Interviewer: The target is a DUF2218 domain-containing protein from Rhodobacterales, with this sequence: MKKTGKAKMLVANPSQDDTSRTETKFRSVRAAGYLATMANHFSRKIEVTEVEGALHLQFICGLAVLRVSENTLHIRIEGPSKEEMQQTCQVVESHLLRFAFREEPEPPVWCDL

The starting binder is this nanobody: EVQLLESGGGEVQPGGSLRLSCAASGFLFGFFDFSWYRQAPGKQREWVSTITEDGDTNYAESVKGRFTISRDNAKNTLYLQMSSLRAEDTAVYYCATKPPKKEGGSLKRAQYWGQGTLVTVKP

A model of the two together, with the target as the first chain:
Amino acid sequence: MKKTGKAKMLVANPSQDDTSRTETKFRSVRAAGYLATMANHFSRKIEVTEVEGALHLQFICGLAVLRVSENTLHIRIEGPSKEEMQQTCQVVESHLLRFAFREEPEPPVWCDL
Amino acid sequence: EVQLLESGGGEVQPGGSLRLSCAASGFLFGFFDFSWYRQAPGKQREWVSTITEDGDTNYAESVKGRFTISRDNAKNTLYLQMSSLRAEDTAVYYCATKPPKKEGGSLKRAQYWGQGTLVTVKP
Repeated sequence: MKKTGKAKMLVANPSQDDTSRTETKFRSVRAAGYLATMANHFSRKIEVTEVEGALHLQFICGLAVLRVSENTLHIRIEGPSKEEMQQTCQVVESHLLRFAFREEPEPPVWCDL
Repeated sequence: EVQLLESGGGEVQPGGSLRLSCAASGFLFGFFDFSWYRQAPGKQREWVSTITEDGDTNYAESVKGRFTISRDNAKNTLYLQMSSLRAEDTAVYYCATKPPKKEGGSLKRAQYWGQGTLVTVKP
């Protein structure tokens, strides 16, 4: 049940607010290290799974899906409302920037889908 | 969006104690760092204390040993226990998410503020 029975629950939002989604890319030769650090950090607090090479961070009010490809960390965030998606973005972005602080990263630019 | 609401301010004698609370509307409260700030009349807002996601604390020199920041993630609430209060502690106290940092990183999305609660220490 965990994921399969509710694969479309965000699409069927009762308020007719379709699932809010956004994505970004963070380029770094250290992208795989940041992914591993994210997995280790969040696994102490939330359900963290790996599905087909992507890290899934299941927050109470949103889902973050992270994948590394070609020195780039790809992040997609979704939630049942814009506010919940944005709060999930804030948590993921702030932790990424903290882990990557030695690179003095620019904040990633999010593209709403 | 995080909403922050301070309470617990009031009038107190020098040497007295107060506990401030900051209630957060927060489905993700446990993942934020929080700070207290204060602003006395006619002065700039100044940092008082920070508690991180992991519970590490830090304090302005002027309040060390007298103020204690704490958090209760189950209740989505931040606290500031103030003791040995002095006239110079009179100010409006604000809670905020994650204090601004300039260590080469971004300051985006770190600045939700409450409306403040007034603490008055009688002269």

Where do they meet?

Designer: On a largely helical site. The binder's first antigen-binding loop, CDR1, covers a hydrophobic patch formed by target Phe42, Ile46, Phe59 and Val91. CDR2 faces target His41, Lys45, His95 and Arg98, while CDR3 lies near target Gln90 and the loop around Pro107. Numbering is sequential along each chain, with no antibody scheme. All structures and binding outcomes here are computed, and none has been measured.

Interviewer: Binder Glu53 forms salt bridges with target Lys45 and Arg98, and hydrogen bonds with His41 and His95. Suppose I claim p.Glu53Asp makes a better binder. Do you agree?

Designer: I disagree; it is predicted to bind worse. No reliable pose emerges. Aspartate keeps the charge but is one carbon shorter, so it may struggle to reach all those partners.

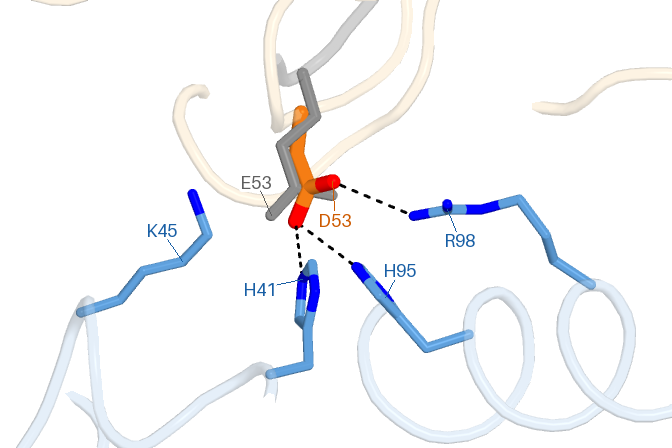
Binder p.Glu53Asp, with the old side chain gray, the new one orange, and target His41, Lys45, His95 and Arg98 blue. In every panel, a dashed line is a polar contact in that particular model; a bond that most other predictions lack is treated as absent in the text.

Interviewer: Would you tag p.Glu53Gln, at that same salt-bridging position, as better, worse or a tie?

Designer: Much worse, by prediction, and its placement is uncertain. Glutamine has glutamate's reach without its charge, which suggests that this basic part of the target needs an anion.

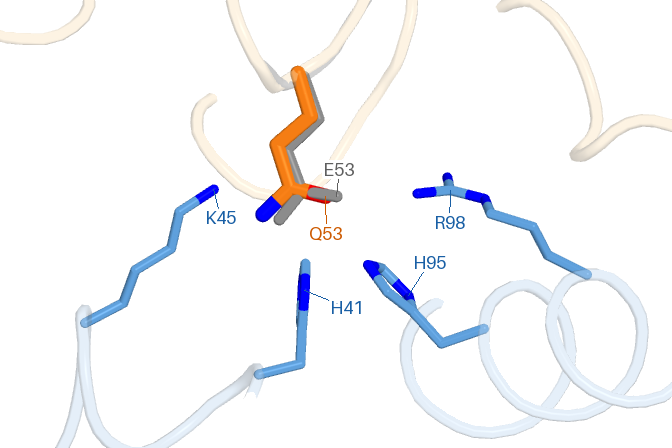
The p.Glu53Gln variant overlaid on the earlier pose, beside target His41, Lys45, His95 and Arg98.

Interviewer: Binder Leu28, in CDR1, rests against target Phe59, Cys61, Gln87 and Val91. In which direction does p.Leu28Val push binding?

Designer: Downward, in the model, with no dependable picture of the new contacts. Valine is still hydrophobic, but it is shorter and branches nearer the backbone, so it probably fills this space less well.

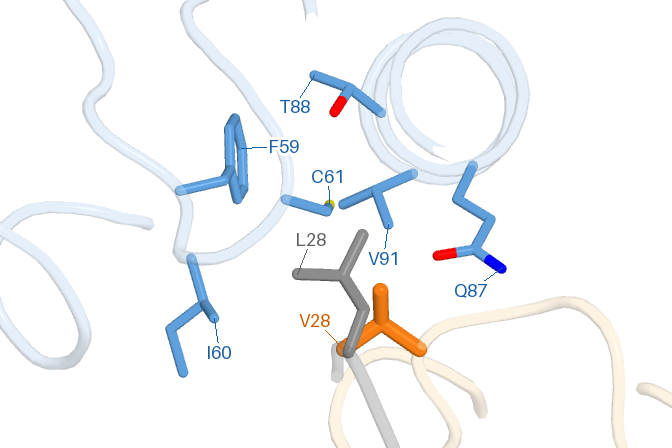
Binder p.Leu28Val among target Phe59, Cys61, Gln87 and Val91.

Interviewer: With p.Glu53Tyr, an aromatic ring replaces the glutamate bridging target Lys45 and Arg98. How does that variant compare with the start?

Designer: It is predicted to bind far more weakly, and its pose is unresolved. Tyrosine removes the charge and may also crowd this polar cluster.

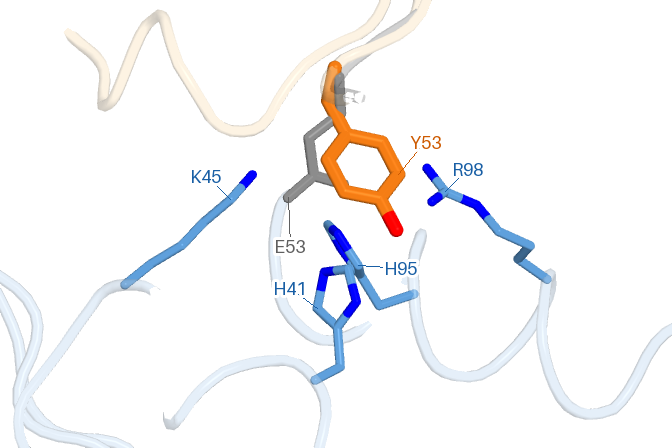
The p.Glu53Tyr variant overlaid on the earlier pose, beside target His41, Lys45, His95 and Arg98.

Interviewer: Binder Ser106, in CDR3, touches target Pro107. Is binding weaker or stronger with p.Ser106Arg?

Designer: Much stronger, as predicted here, and this variant becomes the working design. Arg106 lies against target Val109, while binder Phe27 loses contact with target Cys61 and Glu84. The arginine shows no salt bridge, so the benefit may come from its long side chain covering nonpolar surface beyond serine's reach.

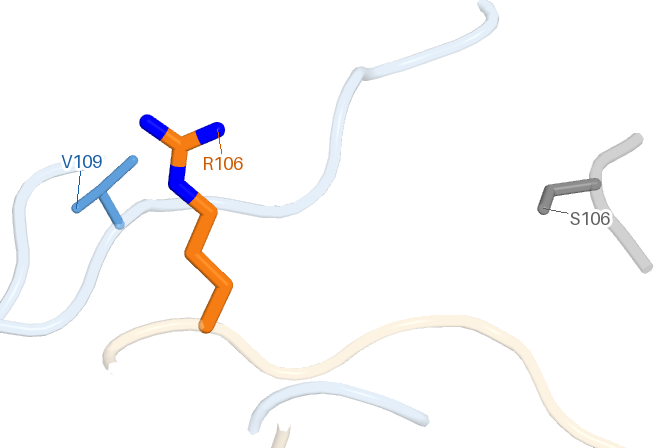
Binder p.Ser106Arg beside target Val109, with the old binder overlaid on the new pose.

Interviewer: In this working design, binder Glu53 keeps its salt bridges and hydrogen bonds, and also leans on target His95. Agree or disagree: p.Glu53Asp improves binding here?

Designer: Disagree; predicted binding is far worse, with no trustworthy pose. The shorter acid again seems unable to span the site, and Arg106 does not rescue it.

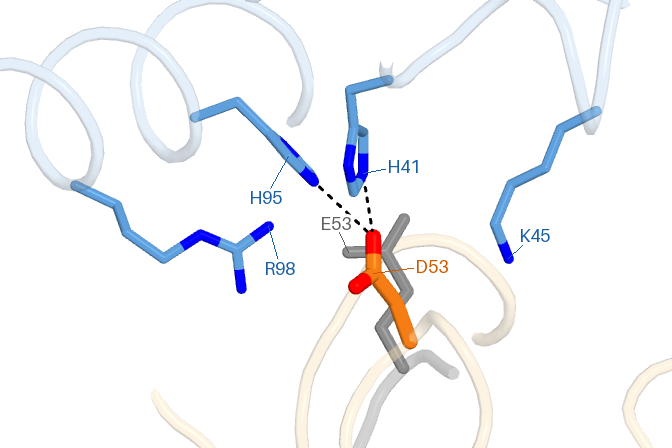
Binder p.Glu53Asp among target His41, Lys45, His95 and Arg98.

Interviewer: Binder Phe27, in CDR1, now only grazes target Gln87 and Gln90. Is p.Phe27Tyr better, worse or a tie?

Designer: Far worse in the prediction. Yet Tyr27 touches target Cys61 and Glu84 and makes a backbone-mediated hydrogen bond with Gln87. Those contacts don't explain the drop, though the added hydroxyl might be costly to take out of water.

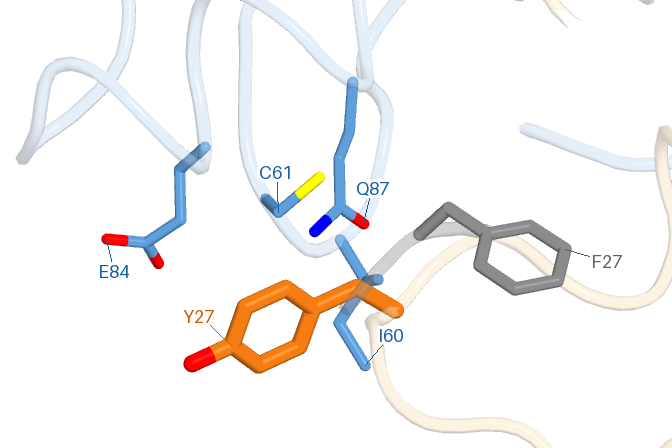
Binder p.Phe27Tyr near target Ile60, Cys61, Glu84 and Gln87, with the old binder overlaid on the new pose.

Interviewer: Which way does binding move when p.Phe27Gln replaces that same lightly touching ring?

Designer: Sharply downward, according to the model. Gln27 meets target Cys61 and has a backbone-mediated hydrogen bond with Gln87. Over in CDR3, binder Pro100 loses its backbone hydrogen bond to target Gln90, and binder Leu107 loses contact with target Cys89. The substitution may therefore alter how the whole nanobody sits.

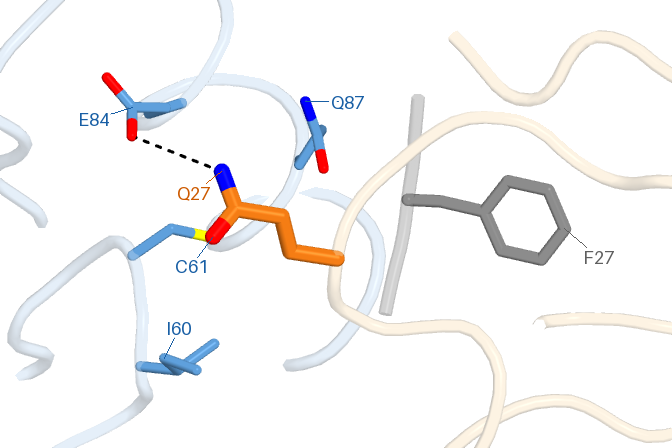
Binder p.Phe27Gln near target Ile60, Cys61, Glu84 and Gln87, with the old binder overlaid on the new pose.

Interviewer: Take p.Glu53Gln with Arg106 present, replacing the acid paired with target Lys45 and Arg98. How does it bind compared with the working design?

Designer: It is expected to bind much more weakly, and it cannot be placed with confidence. In both backgrounds, a neutral amide appears to be a poor stand-in for a carboxylate.

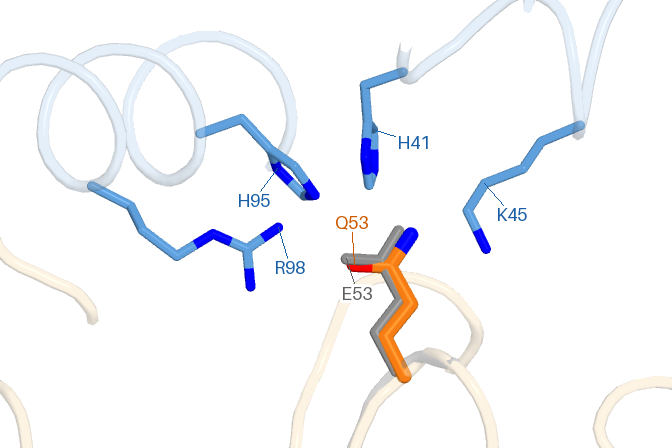
The p.Glu53Gln variant overlaid on the earlier pose, beside target His41, Lys45, His95 and Arg98.

Interviewer: Binder Leu107, in CDR3, sits against target Cys89, Glu93 and Trp110. Weaker or stronger with p.Leu107Phe?

Designer: Stronger, by prediction, so it joins Arg106 in the working design. Phe107 keeps those neighbours and adds target Gln90. The broader ring probably fills the space between the target's helix and Trp110 more completely.

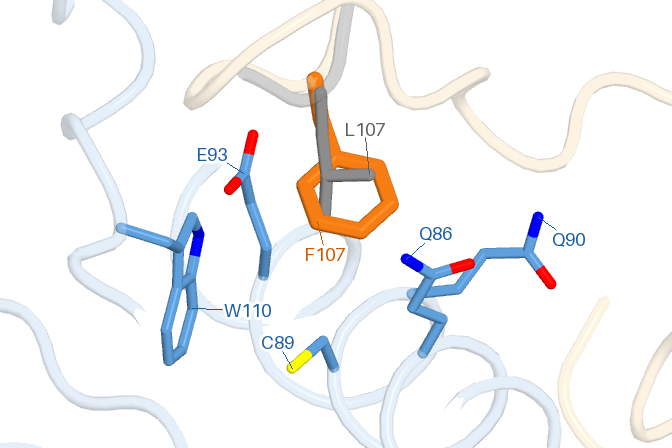
Binder p.Leu107Phe among target Gln86, Cys89, Gln90, Glu93 and Trp110.

Interviewer: Binder Phe31, in CDR1, nestles among target Phe42, Lys45, Ile46, Phe59 and Val91. My claim is that p.Phe31Arg binds better. Do you agree?

Designer: No; it is predicted to bind far worse, and no convincing pose emerges. Arginine would bring a positive charge into a mostly hydrophobic pocket beside a lysine, likely sacrificing the ring's close fit too.

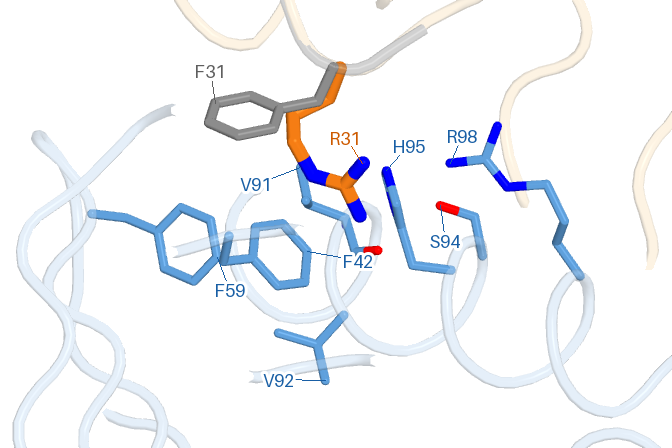
The p.Phe31Arg variant overlaid on the earlier pose, near target Phe42, Phe59, Val91, His95 and Arg98.

Interviewer: Binder Phe107 contacts target Cys89, Gln90, Glu93 and Trp110. How would you tag p.Phe107Thr: better, worse or tie?

Designer: Worse, by a large predicted margin. Thr107 hydrogen-bonds to target Glu93 and touches both it and target Pro107, while binder Leu28 gains contact with target Phe59. These gains apparently cannot repay the ring's lost contacts with target Cys89, Gln90 and Trp110.

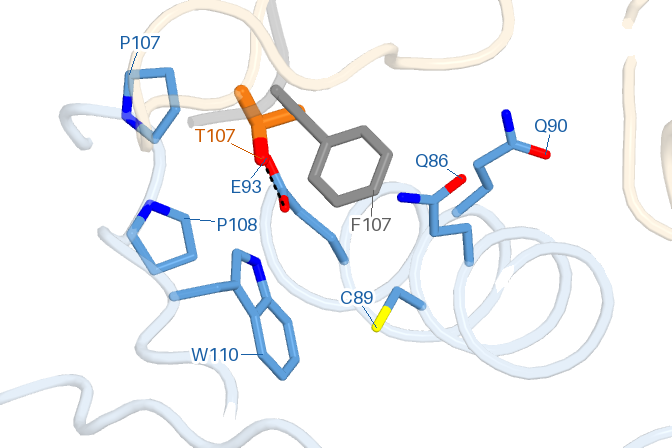
Binder p.Phe107Thr among target Cys89, Gln90, Glu93, Pro107 and Trp110.

Interviewer: And p.Phe107Gly, at the same spot between the target's helix and Trp110? Where does that push binding?

Designer: Steeply downward in the prediction, leaving the contacts uncertain. Glycine has no side chain to fill the space and may loosen CDR3. Together with leucine and threonine, it suggests that hydrophobic bulk matters here.

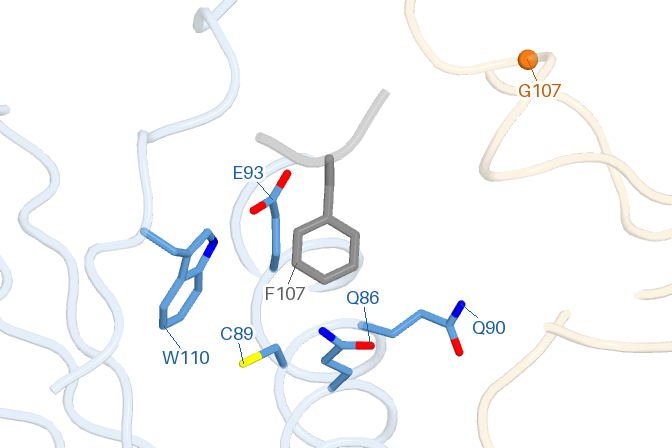
The p.Phe107Gly variant overlaid on the earlier pose, near target Cys89, Gln90, Glu93 and Trp110.

Interviewer: Binder Glu53 still links target His41, Lys45, His95 and Arg98. Describe how p.Glu53His compares with the working design.

Designer: Its computed binding is far weaker, without a reliable pose. Histidine can form hydrogen bonds but is mostly neutral, so it presumably cannot replace the salt bridges.

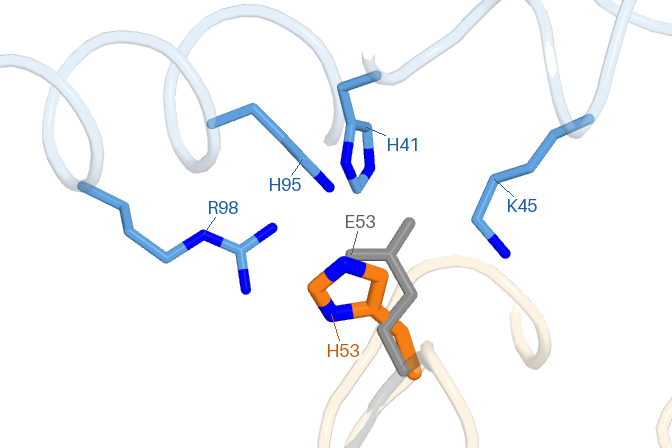
The p.Glu53His variant overlaid on the earlier pose, beside target His41, Lys45, His95 and Arg98.

Interviewer: Next door in CDR2, binder Asp54 just brushes target His41, Arg44 and Lys45. Is the p.Asp54Thr variant weaker or stronger?

Designer: Much weaker, the model says, and its placement is unclear. Such light contact hardly explains so large a drop. However, charges attract over a distance, so aspartate may help by complementing the nearby basic residues.

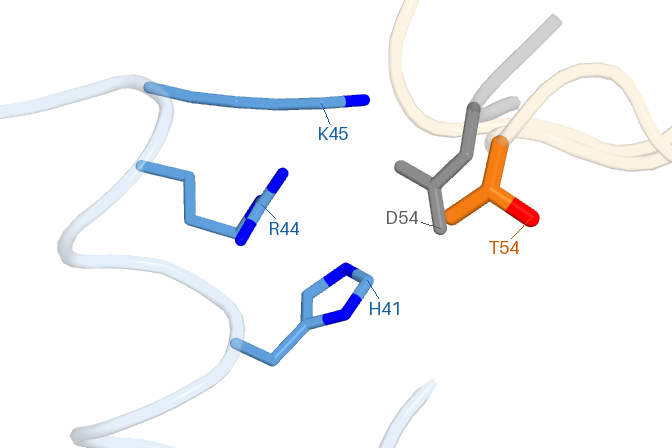
Binder p.Asp54Thr beside target His41, Arg44 and Lys45.

Interviewer: Binder Pro99, in CDR3, rests on target Gln90. Suppose I claim p.Pro99Val makes a better binder. Agree or disagree?

Designer: Agree; it is predicted to bind better and enters the working design. Val99 touches the same target Gln90, so the contacts offer no clear explanation. Releasing proline's backbone constraint may let the loop settle more comfortably.

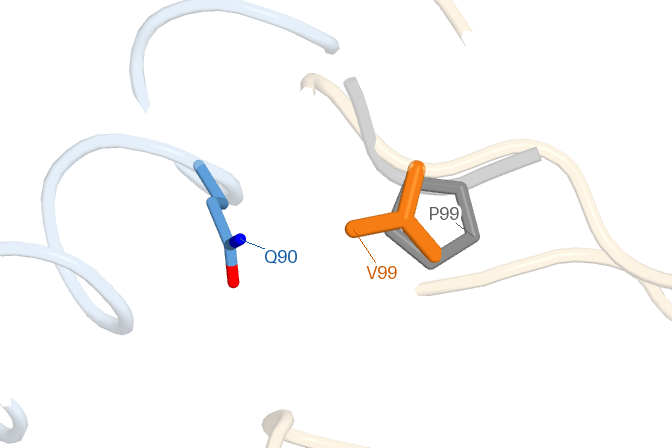
Binder p.Pro99Val beside target Gln90.

Interviewer: Binder Phe27 still only skims target Gln87 and Gln90. Better, worse or a tie for p.Phe27Thr?

Designer: Worse, by prediction, so phenylalanine stays. Thr27 gains a hydrogen bond to target Gln90, but binder Gly26 loses its backbone hydrogen bond to target Gln87. Like tyrosine and glutamine, threonine adds polarity where a plain ring may help position CDR1.

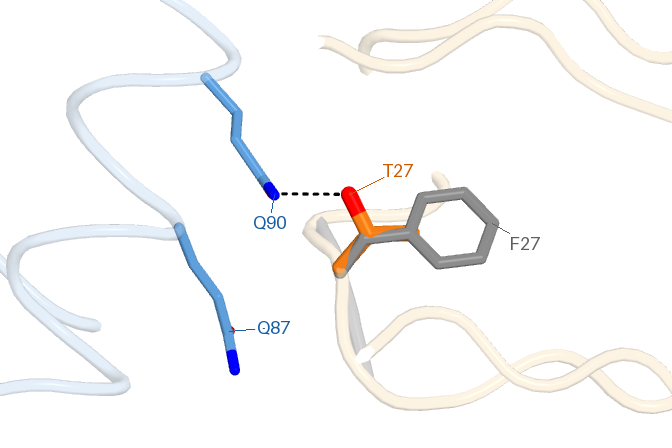
Binder p.Phe27Thr beside target Gln87 and Gln90.

Interviewer: Which design ranks highest overall?

Designer: The p.Pro99Val/p.Ser106Arg/p.Leu107Phe variant, which is predicted to bind far better than the start and has a confidently modelled interface. Its sequence is: EVQLLESGGGEVQPGGSLRLSCAASGFLFGFFDFSWYRQAPGKQREWVSTITEDGDTNYAESVKGRFTISRDNAKNTLYLQMSSLRAEDTAVYYCATKVPKKEGGRFKRAQYWGQGTLVTVKP

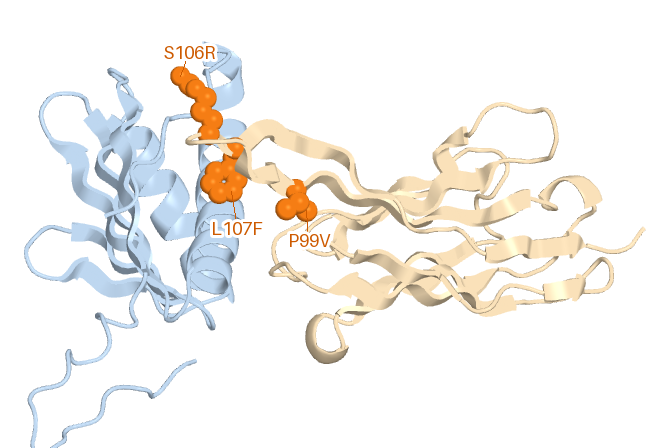
The final complex, with the target pale blue, the binder pale orange, and the side chains of p.Pro99Val/p.Ser106Arg/p.Leu107Phe as orange spheres.

Interviewer: So what does this target want from a binder?

Designer: In CDR2, the predictions favor acids facing the target's basic cluster. Position 53 appears to need both glutamate's charge and its length. Asp54 is worth keeping too, and in the final model it forms salt bridges with target Arg44 and Lys45.

In CDR1, they favor substantial hydrophobic side chains: Phe31 in the pocket around target Phe42, Phe59 and Val91, with Leu28 alongside. Binder Phe27 is preferred to each replacement tried, despite its slight direct contact.

In CDR3, they favor valine at 99, arginine at 106 and a large hydrophobic ring at 107, against target Trp110 and the neighbouring helix. In the final model, binder Arg106 lies along target Val109 and hydrogen-bonds to the backbone of target Pro107. Backbone hydrogen bonds also join binder Gly26, Pro100 and Gly105 to target Gln87, Gln90 and Trp110, respectively.

The predictions argue against shortening Glu53 or Leu28, neutralizing either CDR2 acid, putting a positive charge at 31, shrinking 107, or making 27 more polar. At binder positions 27 and 107, a new hydrogen bond does not make up for losing phenylalanine.